Q: What are the two proteins, and how does the starting design sit?

A: The target is a putative pre-16S rRNA nuclease from the Patescibacteria group: MNYLGIDYGEAKIGVALATGPLAEPLTTINTNNAIKILEQLIQKHQIDKIIIGLPDGPVKFQVEEFIQKLRTMNYELITIDETLSSHDAREKLLHTTQSKRRLIEHQVAAALILQNYLDSEVLK

The starting design is an 89-residue helical minibinder: SEKREELIEEYKEQLRKRYKVVKELLRERGADEEAPRKVDEFFEEAMKEDSLSKLRVFNYLFYFLLYDAFGDNEEEAIEFFEELRRRLQ

Computed backbone of the complex, before any changes:
């Protein structure tokens, strides 16, 4: 079973891939062109499920609208509430590095979201 | 529980594999001694950890450490990610 993980942002969307037990960062894409690119990734990687984080605050409405579009395209989606998952660990990750992390931070966040889901399925 | 301990050990085994490959790639690309030293310190801290949520964070922190080694060279960093993935297959 193949999974995509998604970290939605206003400008950028992080994407992660899992074809086994471990999620890996895959790419970062522009939000304004995301649906088309995601369709290509889903077909390329034969994706069975999409795992998407649901953030707090005003971007939440944009994420919910994005999810609706994906549902009308018959993709199986699972939403993860980021306030209940490893949100605190994600913030510590971003604070422990002083490097220029903008290039990969979204796809790493997507990998964390996806990995948290995969681990929860093992533990249930 | 037993499943949690097995998952913790799986993360530590994956961190060991990533650590080895990251060290090899840093050496091959002529990274200065600061990057390997930071990777060593990071790995030692991770191996002492028993929290699953913290091990998830450690598992992905290597990606940020790699970007520190490449500065602003996005193309080289992406190439490094892809090579890391190939070697971990």
């Amino acid at each position: 079973m193949n999974y995509l993980g998604i970290d939605y942002g206003e400008a950028k969307i992080g994407v992660a891939l899992a074809t086994g037990p471990l999620a890996e960062p895959l790419t970062t894409i522009n939000t304004n062109n995301a649906i088309k690119i995601l369709e290509q990734l889903i077909q390329k990687h034969q994706i069975d499920k999409i795992i998407i984080g649901l953030p707090d605050g005003p971007v939440k409405f944009q994420v919910e609208e994005f999810i609706q579009k994906l549902r009308t395209m018959n993709y199986e989606l699972i939403t993860i509430d980021e306030t209940l998952s490893s949100h605190d660990a994600r913030e510590k990750l971003l604070h422990t590095t002083q490097s220029k992390r903008r290039l990969i931070e979204h796809q790493v966040a997507a990998a964390l979201i996806l990995q948290n889901y995969l681990d929860s399925e093992v533990l249930k | 529980s037993e499943k949690r301990e097995e998952l913790i050990e799986e993360y530590k085994e994956q961190l060991r594999k990533r650590y080895k490959v990251v060290k090899e790639l840093l050496r091959e690309r002529g990274a200065d001694e600061e990057a390997p030293r930071k990777v060593d310190e990071f790995f030692e801290e991770a191996m002492k950890e028993d929290s699953l949520s913290k091990l998830r964070v450690f598992n992905y922190l290597f990606y940020f450490l790699l970007y520190d080694a490449f500065g602003d060279n996005e193309e080289e960093a992406i190439e490094f990610f892809e090579e890391l993935r190939r070697r971990l297959q």

All structures and binding changes here are a computational model's predictions rather than observations. The binder's helix 3 lies across target Leu93, Ile104, Val108, Leu112 and Gln115. Helix 1 meets target Leu22, Asp119 and Leu123, while helix 4 reaches target Glu24 and Leu103. Mutations are always in the binder, and each variant is compared with the parent, the best design so far.

Q: What do Tyr63Phe, Asp68Asn and Phe81Trp do?

A: In helix 3, Tyr63 rests on target Pro25, and Asp68 grazes target Thr97 and Lys100. Phe81, in helix 4, has no steady partner. The predicted effect is negative. Phe63 keeps the proline contact and Trp81 finds none. Asn68 gives up a negative charge near the target's lysine, which may contribute.

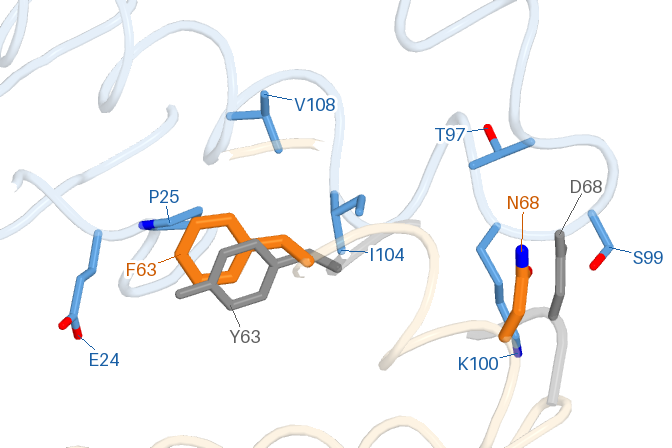
Tyr63Phe and Asp68Asn near target Pro25, Thr97 and Lys100, with old side chains gray, new ones orange and target residues blue. Here and below, any dashes link polar atoms that lie close in one sampled model; the description keeps to bonds found in a majority of the models.

Q: What about Leu61Ile with Phe64Ile?

A: Both helix 3 residues touch target Leu93, and Phe64 also spreads over target Thr97, Arg101, Ile104, Glu105 and Val108. The predicted effect is about neutral, so the parent stays. Both isoleucines reach Leu93, and although Ile64 covers less surface, the aromatic ring appears dispensable.

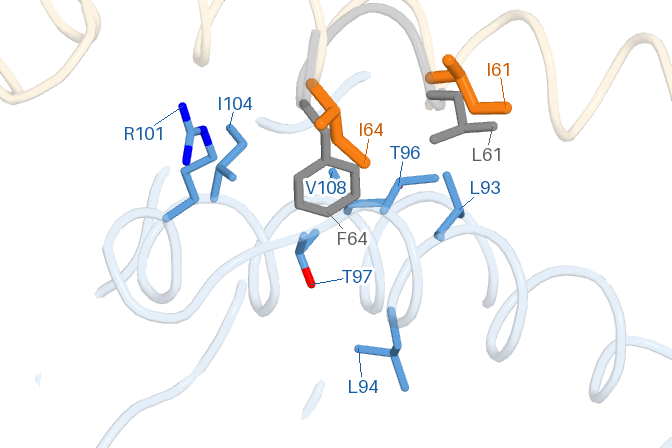
Phe64Ile and Leu61Ile beside target Leu93, Thr97 and Val108.

Q: And Asp72Glu with Arg85Asn?

A: Asp72, in a loop, forms a salt bridge with target Lys100, and Arg85, in helix 4, forms one with target Glu24. By the model, this variant is about as likely to bind, and it is not kept. Both bridges fade to glancing contacts. They may be worth little, or a new hydrogen bond from binder Tyr63 to Glu24 may compensate.

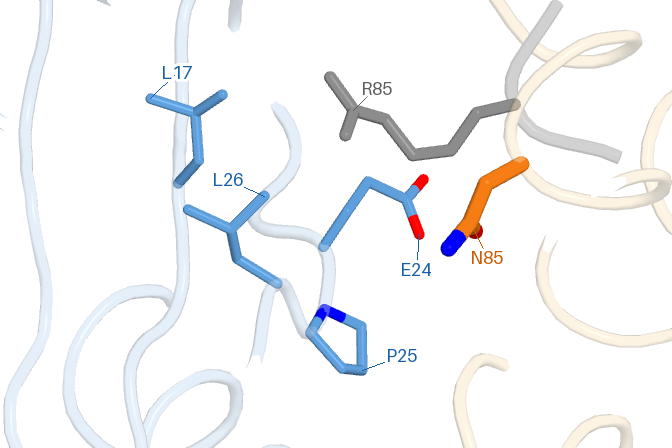
Arg85Asn near target Glu24 and Pro25.

Q: Suppose Glu10Leu joins Leu61Ile and Phe64Ile?

A: Glu10, in helix 1, has no lasting contact, while the other two lie around target Leu93. This variant is more likely to bind, by the model, and becomes the parent. Leu10 settles against target Pro21 and Leu22, and binder Asp68 gains a salt bridge to target Arg102. Since the isoleucines alone were neutral, Glu10Leu makes the difference, probably by covering a hydrophobic patch.

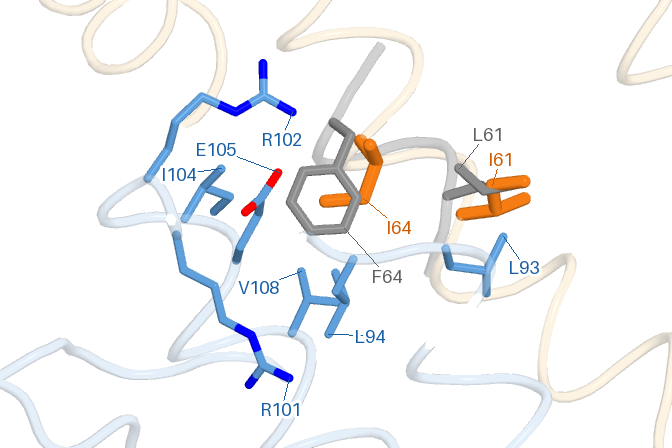
Phe64Ile and Leu61Ile near target Leu93, Leu94, Glu105 and Val108.

Q: How do Leu7His, Leu10Phe and Tyr60His fare?

A: Leu7, in helix 1, lies against target Asp119, Val122 and Leu123, and Leu10 covers target Pro21 and Leu22. Tyr60, central in helix 3, nestles against target Pro25, Ala111 and Leu112, hydrogen bonding to target Gln115 and the Ala23 backbone. The predicted effect is negative. His7 hydrogen bonds to Asp119 but leaves Val122 and Leu123, Phe10 loses Leu22, and His60 loses the Gln115 bond. Any of these could matter.

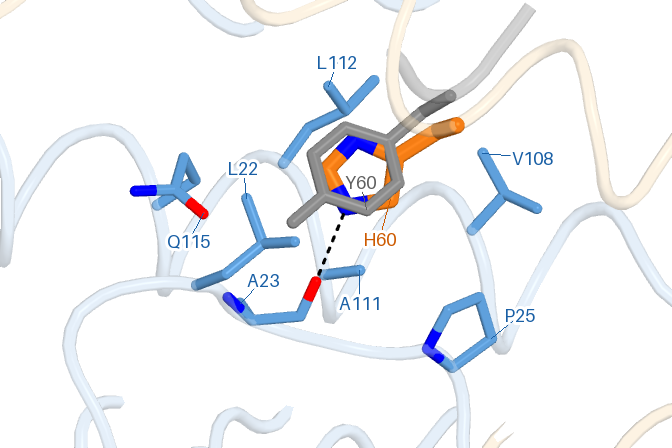
Tyr60His among target Ala23, Pro25, Leu112 and Gln115.

Q: What happens with Arg56Asn and Tyr60Trp?

A: Arg56, in helix 3, forms a salt bridge with target Asp119 and a hydrogen bond with target Asn116, near Tyr60's bonds to target Ala23 and Gln115. The model makes this variant much less likely to bind. All those polar links disappear. Asparagine is short and uncharged, and tryptophan, though it still packs, lacks the hydroxyl that seems to suit this site.

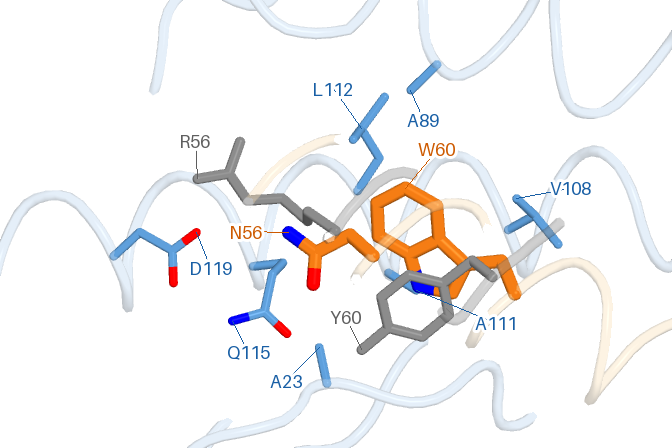
Tyr60Trp and Arg56Asn near target Ala23, Gln115 and Asp119.

Q: And Arg56Trp, Val57Ile and Ile78Leu?

A: Arg56 pairs with target Asp119, neighboring Val57 touches target Leu93, and Ile78, in helix 4, brushes target Leu103. The predicted effect is strongly negative. Trp56 lies on target Ala89 and Leu112 without a salt bridge, Ile57 shifts to target Lys92, and Leu78 loses touch. Added bulk apparently cannot stand in for the charge pair, though three changes share the result.

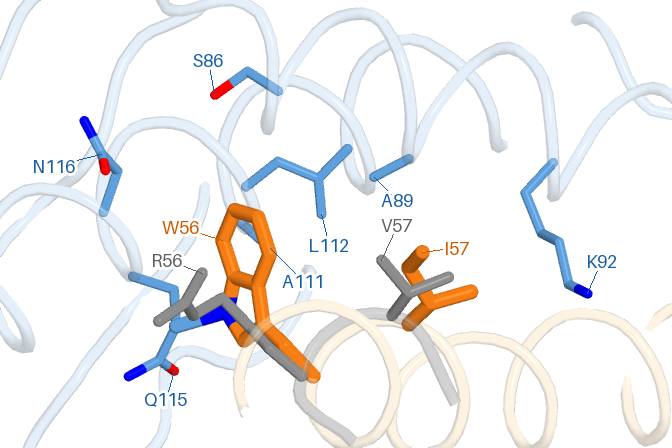
Arg56Trp and Val57Ile near target Ala89, Lys92, Leu112 and Asn116.

Q: What of Leu7Glu with Arg56Asn?

A: Both original residues meet target Asp119, Leu7 by packing and Arg56 by charge. This variant is far less likely to bind, by the model, which cannot place it confidently. Removing a positive charge and adding a negative one beside the aspartate plausibly causes repulsion.

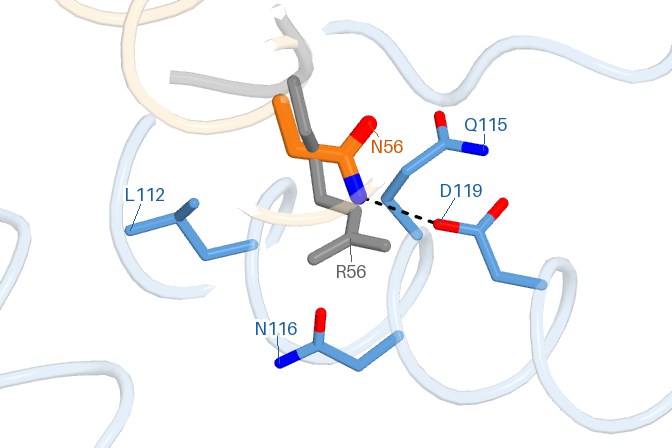
Arg56Asn with target Gln115, Asn116 and Asp119.

Q: How about Tyr11Ser, Tyr63Ser and Glu74Lys?

A: Tyr11, in helix 1, touches target Leu22 and hydrogen bonds to target Gln115 and Asp119. Tyr63 covers target Pro25 and Val108, and Glu74, in helix 4, bonds to the backbone of target Leu103. Here the predicted effect is negative. Lys74 only packs against Leu103, and neither serine holds a contact, suggesting that they are too short to replace the rings.

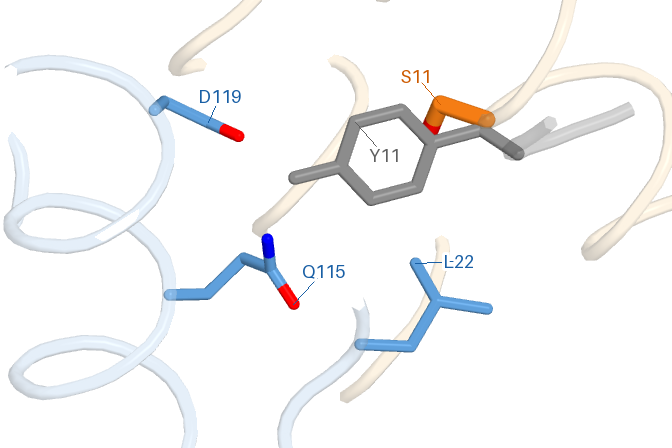
Tyr11Ser near target Leu22, Gln115 and Asp119.

Q: What comes of Leu7Gln with Ile78Phe?

A: Leu7 covers target Val122 and Leu123 beside Asp119, and Ile78 just reaches target Leu103. The model predicts a large negative effect. Gln7 hydrogen bonds to Asp119 but abandons the hydrophobic pair, and Phe78 has no steady partner. As with histidine, a polar bond seems a poor exchange for leucine's packing.

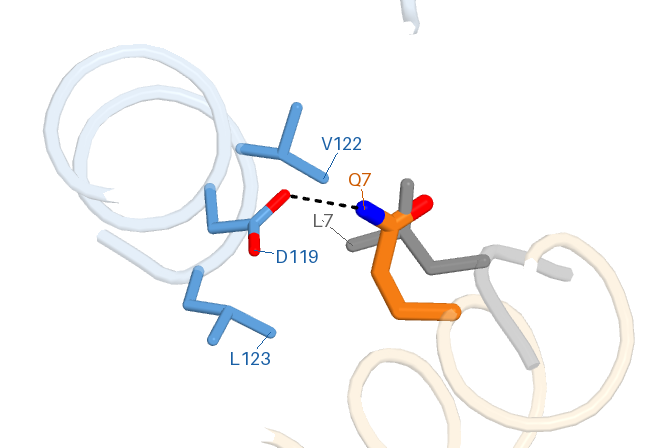
Leu7Gln beside target Asp119, Val122 and Leu123.

Q: And Leu52Phe with Tyr60Trp?

A: Leu52, in helix 3, skims target Asp119 and Leu123, while Tyr60 bonds to target Ala23 and Gln115. Binding becomes much less likely, by the model. Phe52 packs more closely, but Trp60 again makes neither hydrogen bond, and binder Arg56 loses packing against target Gln115 and Asn116. The larger rings may disturb the central fit.

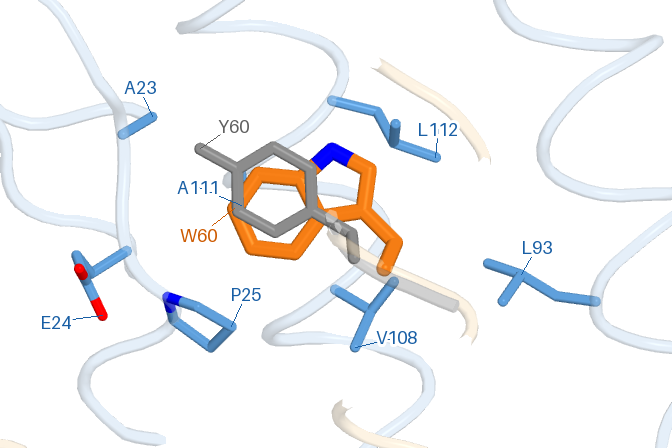
Tyr60Trp among target Ala23, Pro25, Leu93 and Leu112.

Q: What do Lys3Trp, Val57Met and Glu74Tyr do together?

A: Lys3, in helix 1, touches target Val122, Val57 touches target Leu93, and Glu74 bonds to target Leu103. The predicted effect is sharply negative, and no reliable arrangement emerges. Each replacement is larger, so crowding is possible, but there are no contacts to check that against.

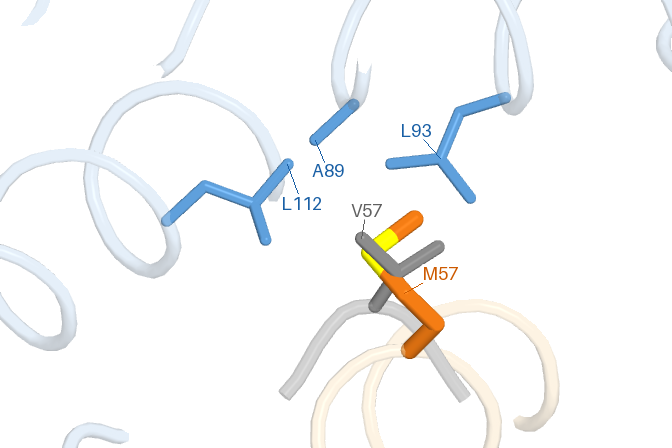
Val57Met with target Ala89, Leu93 and Leu112.

Q: What about Arg4Glu with Ile61Gln?

A: Arg4, in helix 1, leans on target Leu123, and Ile61 on target Leu93. The predicted effect is positive, and this becomes the parent. Glu4 only grazes Leu123, while Gln61 retains Leu93. Binder Tyr60 gains contact with target Val108, and binder Ile64 with Leu93. Helix 3 may seat better, but neither mutation can be credited alone.

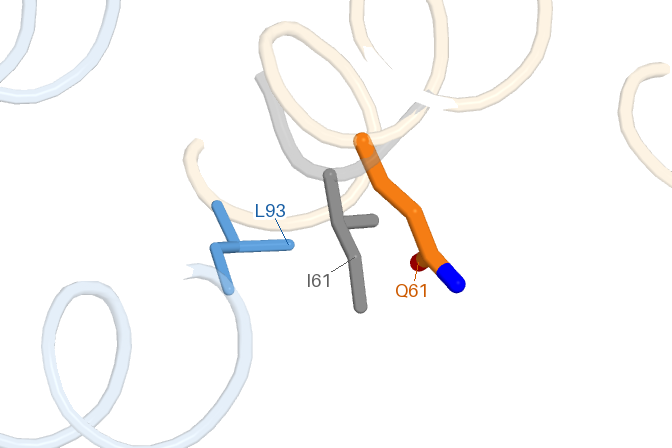
Ile61Gln beside target Leu93.

Q: And Val57Ala, Ile64Phe and Tyr67Phe?

A: Along helix 3, Val57 touches target Ala89 and Leu93, Ile64 touches target Leu93 and Val108, and Tyr67 touches target Arg102 and Ile104. By the model, the variant is less likely to bind. Phe64 spreads widely, but Ala57 hardly reaches its partners, Phe67 leaves Arg102, and binder Asp68 loses its bridge to that arginine. Phenylalanine at 64 was tolerated earlier, so the other changes are likelier causes.

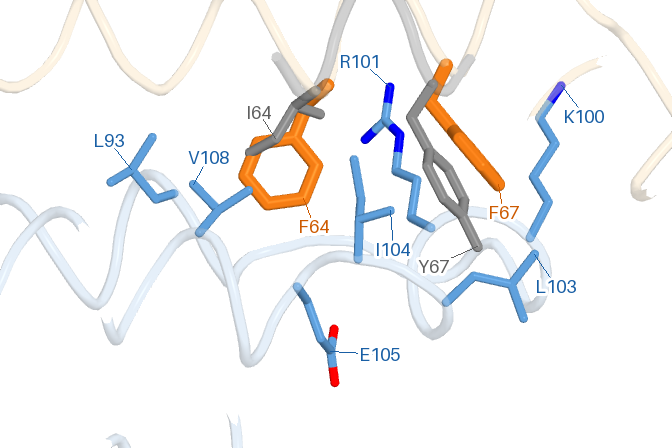
Ile64Phe and Tyr67Phe near target Leu93, Leu103, Ile104 and Val108.

Q: How does Leu7Asp with Glu74Met turn out?

A: Leu7 sits on target Asp119, Val122 and Leu123, and Glu74 now packs against target Leu103. The predicted effect is heavily negative, with no dependable docking. Like glutamate, aspartate at 7 would remove hydrophobic cover and bring like charges together, though Met74 may contribute.

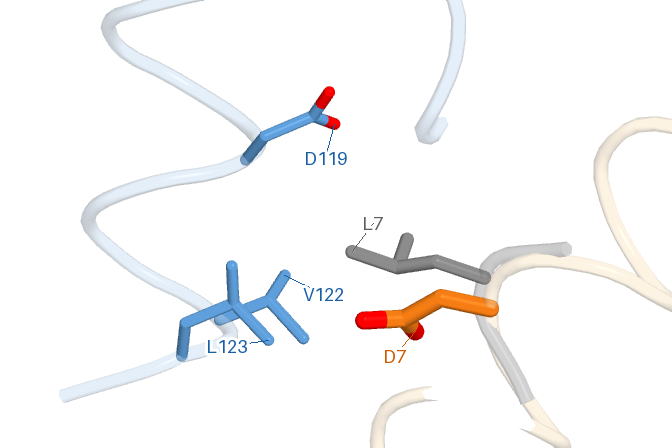
Leu7Asp laid onto the parent's pose, near target Asp119, Val122 and Leu123.

Q: What about Gln14Val, Ile64Val and Glu74Ile?

A: Gln14, in helix 1, meets target Leu22, Ile64 spans target Leu93 and Val108, and Glu74 meets target Leu103. The model finds this variant less likely to bind. Val14 keeps its contact, but Val64 loses Leu93, Ile74 only brushes Leu103, and binder Asp68's bridge to target Arg102 goes. Shorter side chains may loosen this end of the interface.

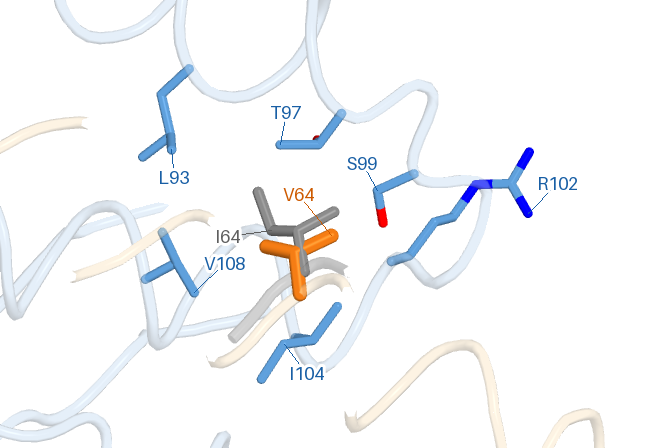
Ile64Val near target Leu93, Ile104 and Val108.

Q: And Gln14Arg, Ser53Glu and Asn59Leu?

A: Gln14 rests on target Leu22. In helix 3, Ser53 has no steady partner, and Asn59 skims target Leu22 and Ala23. The variant is more likely to bind, by the model, and is carried forward. Arg14 keeps Leu22, while Glu53 and Leu59 make no lasting contact. Elsewhere, binder Arg18 bridges to target Glu24 and binder Ile64 reaches target Ile104. The benefit may be indirect, perhaps through steadier helices.

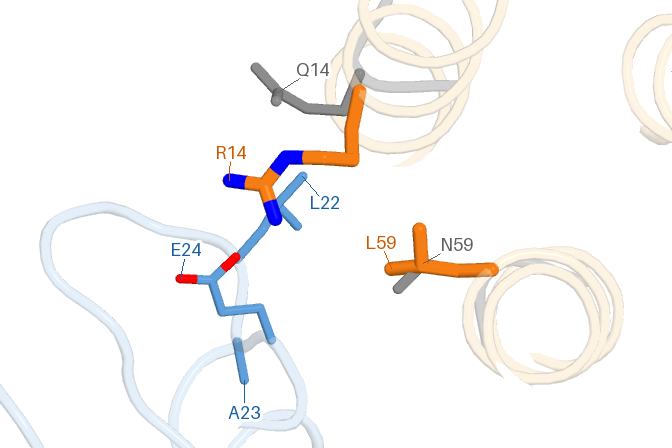
Gln14Arg and Asn59Leu near target Leu22, Ala23 and Glu24.

Q: What do Glu4Lys and Leu52Thr do?

A: Both original residues lightly touch target Leu123, and Leu52 also skims target Asp119. The predicted effect is negative and large. Lys4 still grazes Leu123 and Thr52 loses contact, which hardly explains so much. Threonine might weaken the helix, or the charge at 4 might matter.

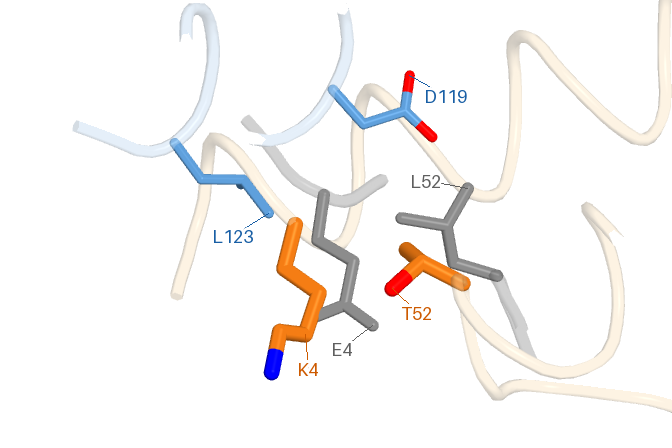
Glu4Lys and Leu52Thr near target Asp119 and Leu123.

Q: And Phe58Tyr with Gln61Ile?

A: Phe58, in helix 3, has no steady target contact, and Gln61 lies against target Leu93. The model rates this variant less likely to bind. Tyr58 also finds no partner and Ile61 keeps Leu93, while binder Ile64 loses target Ile104. The result is consistent with a preference for glutamine at 61, but Tyr58 could instead disturb the binder's own packing.

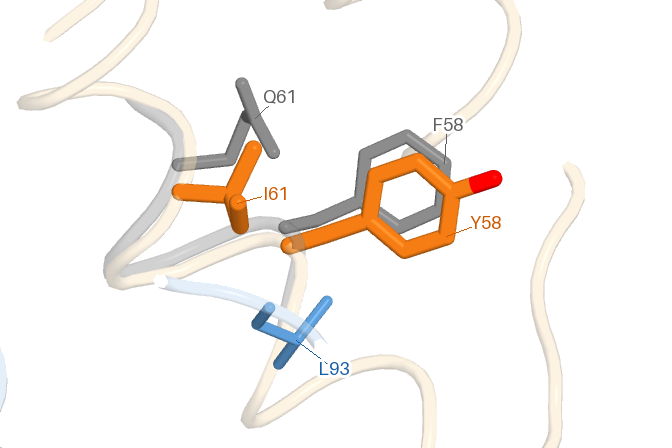
Gln61Ile and Phe58Tyr near target Leu93.

Q: Which design comes out best?

A: It carries Arg4Glu, Glu10Leu, Gln14Arg, Ser53Glu, Asn59Leu, Leu61Gln and Phe64Ile: SEKEEELIELYKERLRKRYKVVKELLRERGADEEAPRKVDEFFEEAMKEDSLEKLRVFLYQFYILLYDAFGDNEEEAIEFFEELRRRLQ

By the model, it is far more likely to bind than the starting design, and its interface is confidently predicted.

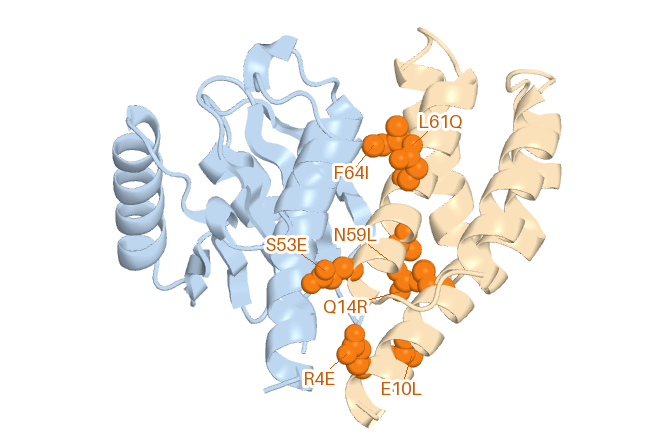
The final complex, with the target pale blue, the binder pale orange and side chains that differ from the start as orange spheres.

Q: What does this target want from a binder?

A: The predictions favor a central tyrosine at binder position 60, packing against target Ala111 and Leu112 while hydrogen bonding to target Ala23 and Gln115. They favor Arg56 and Tyr11 as polar partners for target Asp119, with Leu7 covering target Val122 and Leu123. Leucine at 10, on the target's Pro21 and Leu22 loop, is the best isolated gain.

Along helix 3, they favor Val57, Gln61 and Ile64 around target Leu93, with tyrosines at 63 and 67 on target Pro25 and Ile104. The salt bridges from the starting design's Asp72 and Arg85 look dispensable.

The changes to avoid are polar or acidic residues at 7, losing arginine at 56, histidine or tryptophan at 60, and shrinking the side chains at 11, 57 and 63 or going below isoleucine at 64. These mutations all came in combinations, so the warnings are firmest for positions 7, 56 and 60, where several variants agree.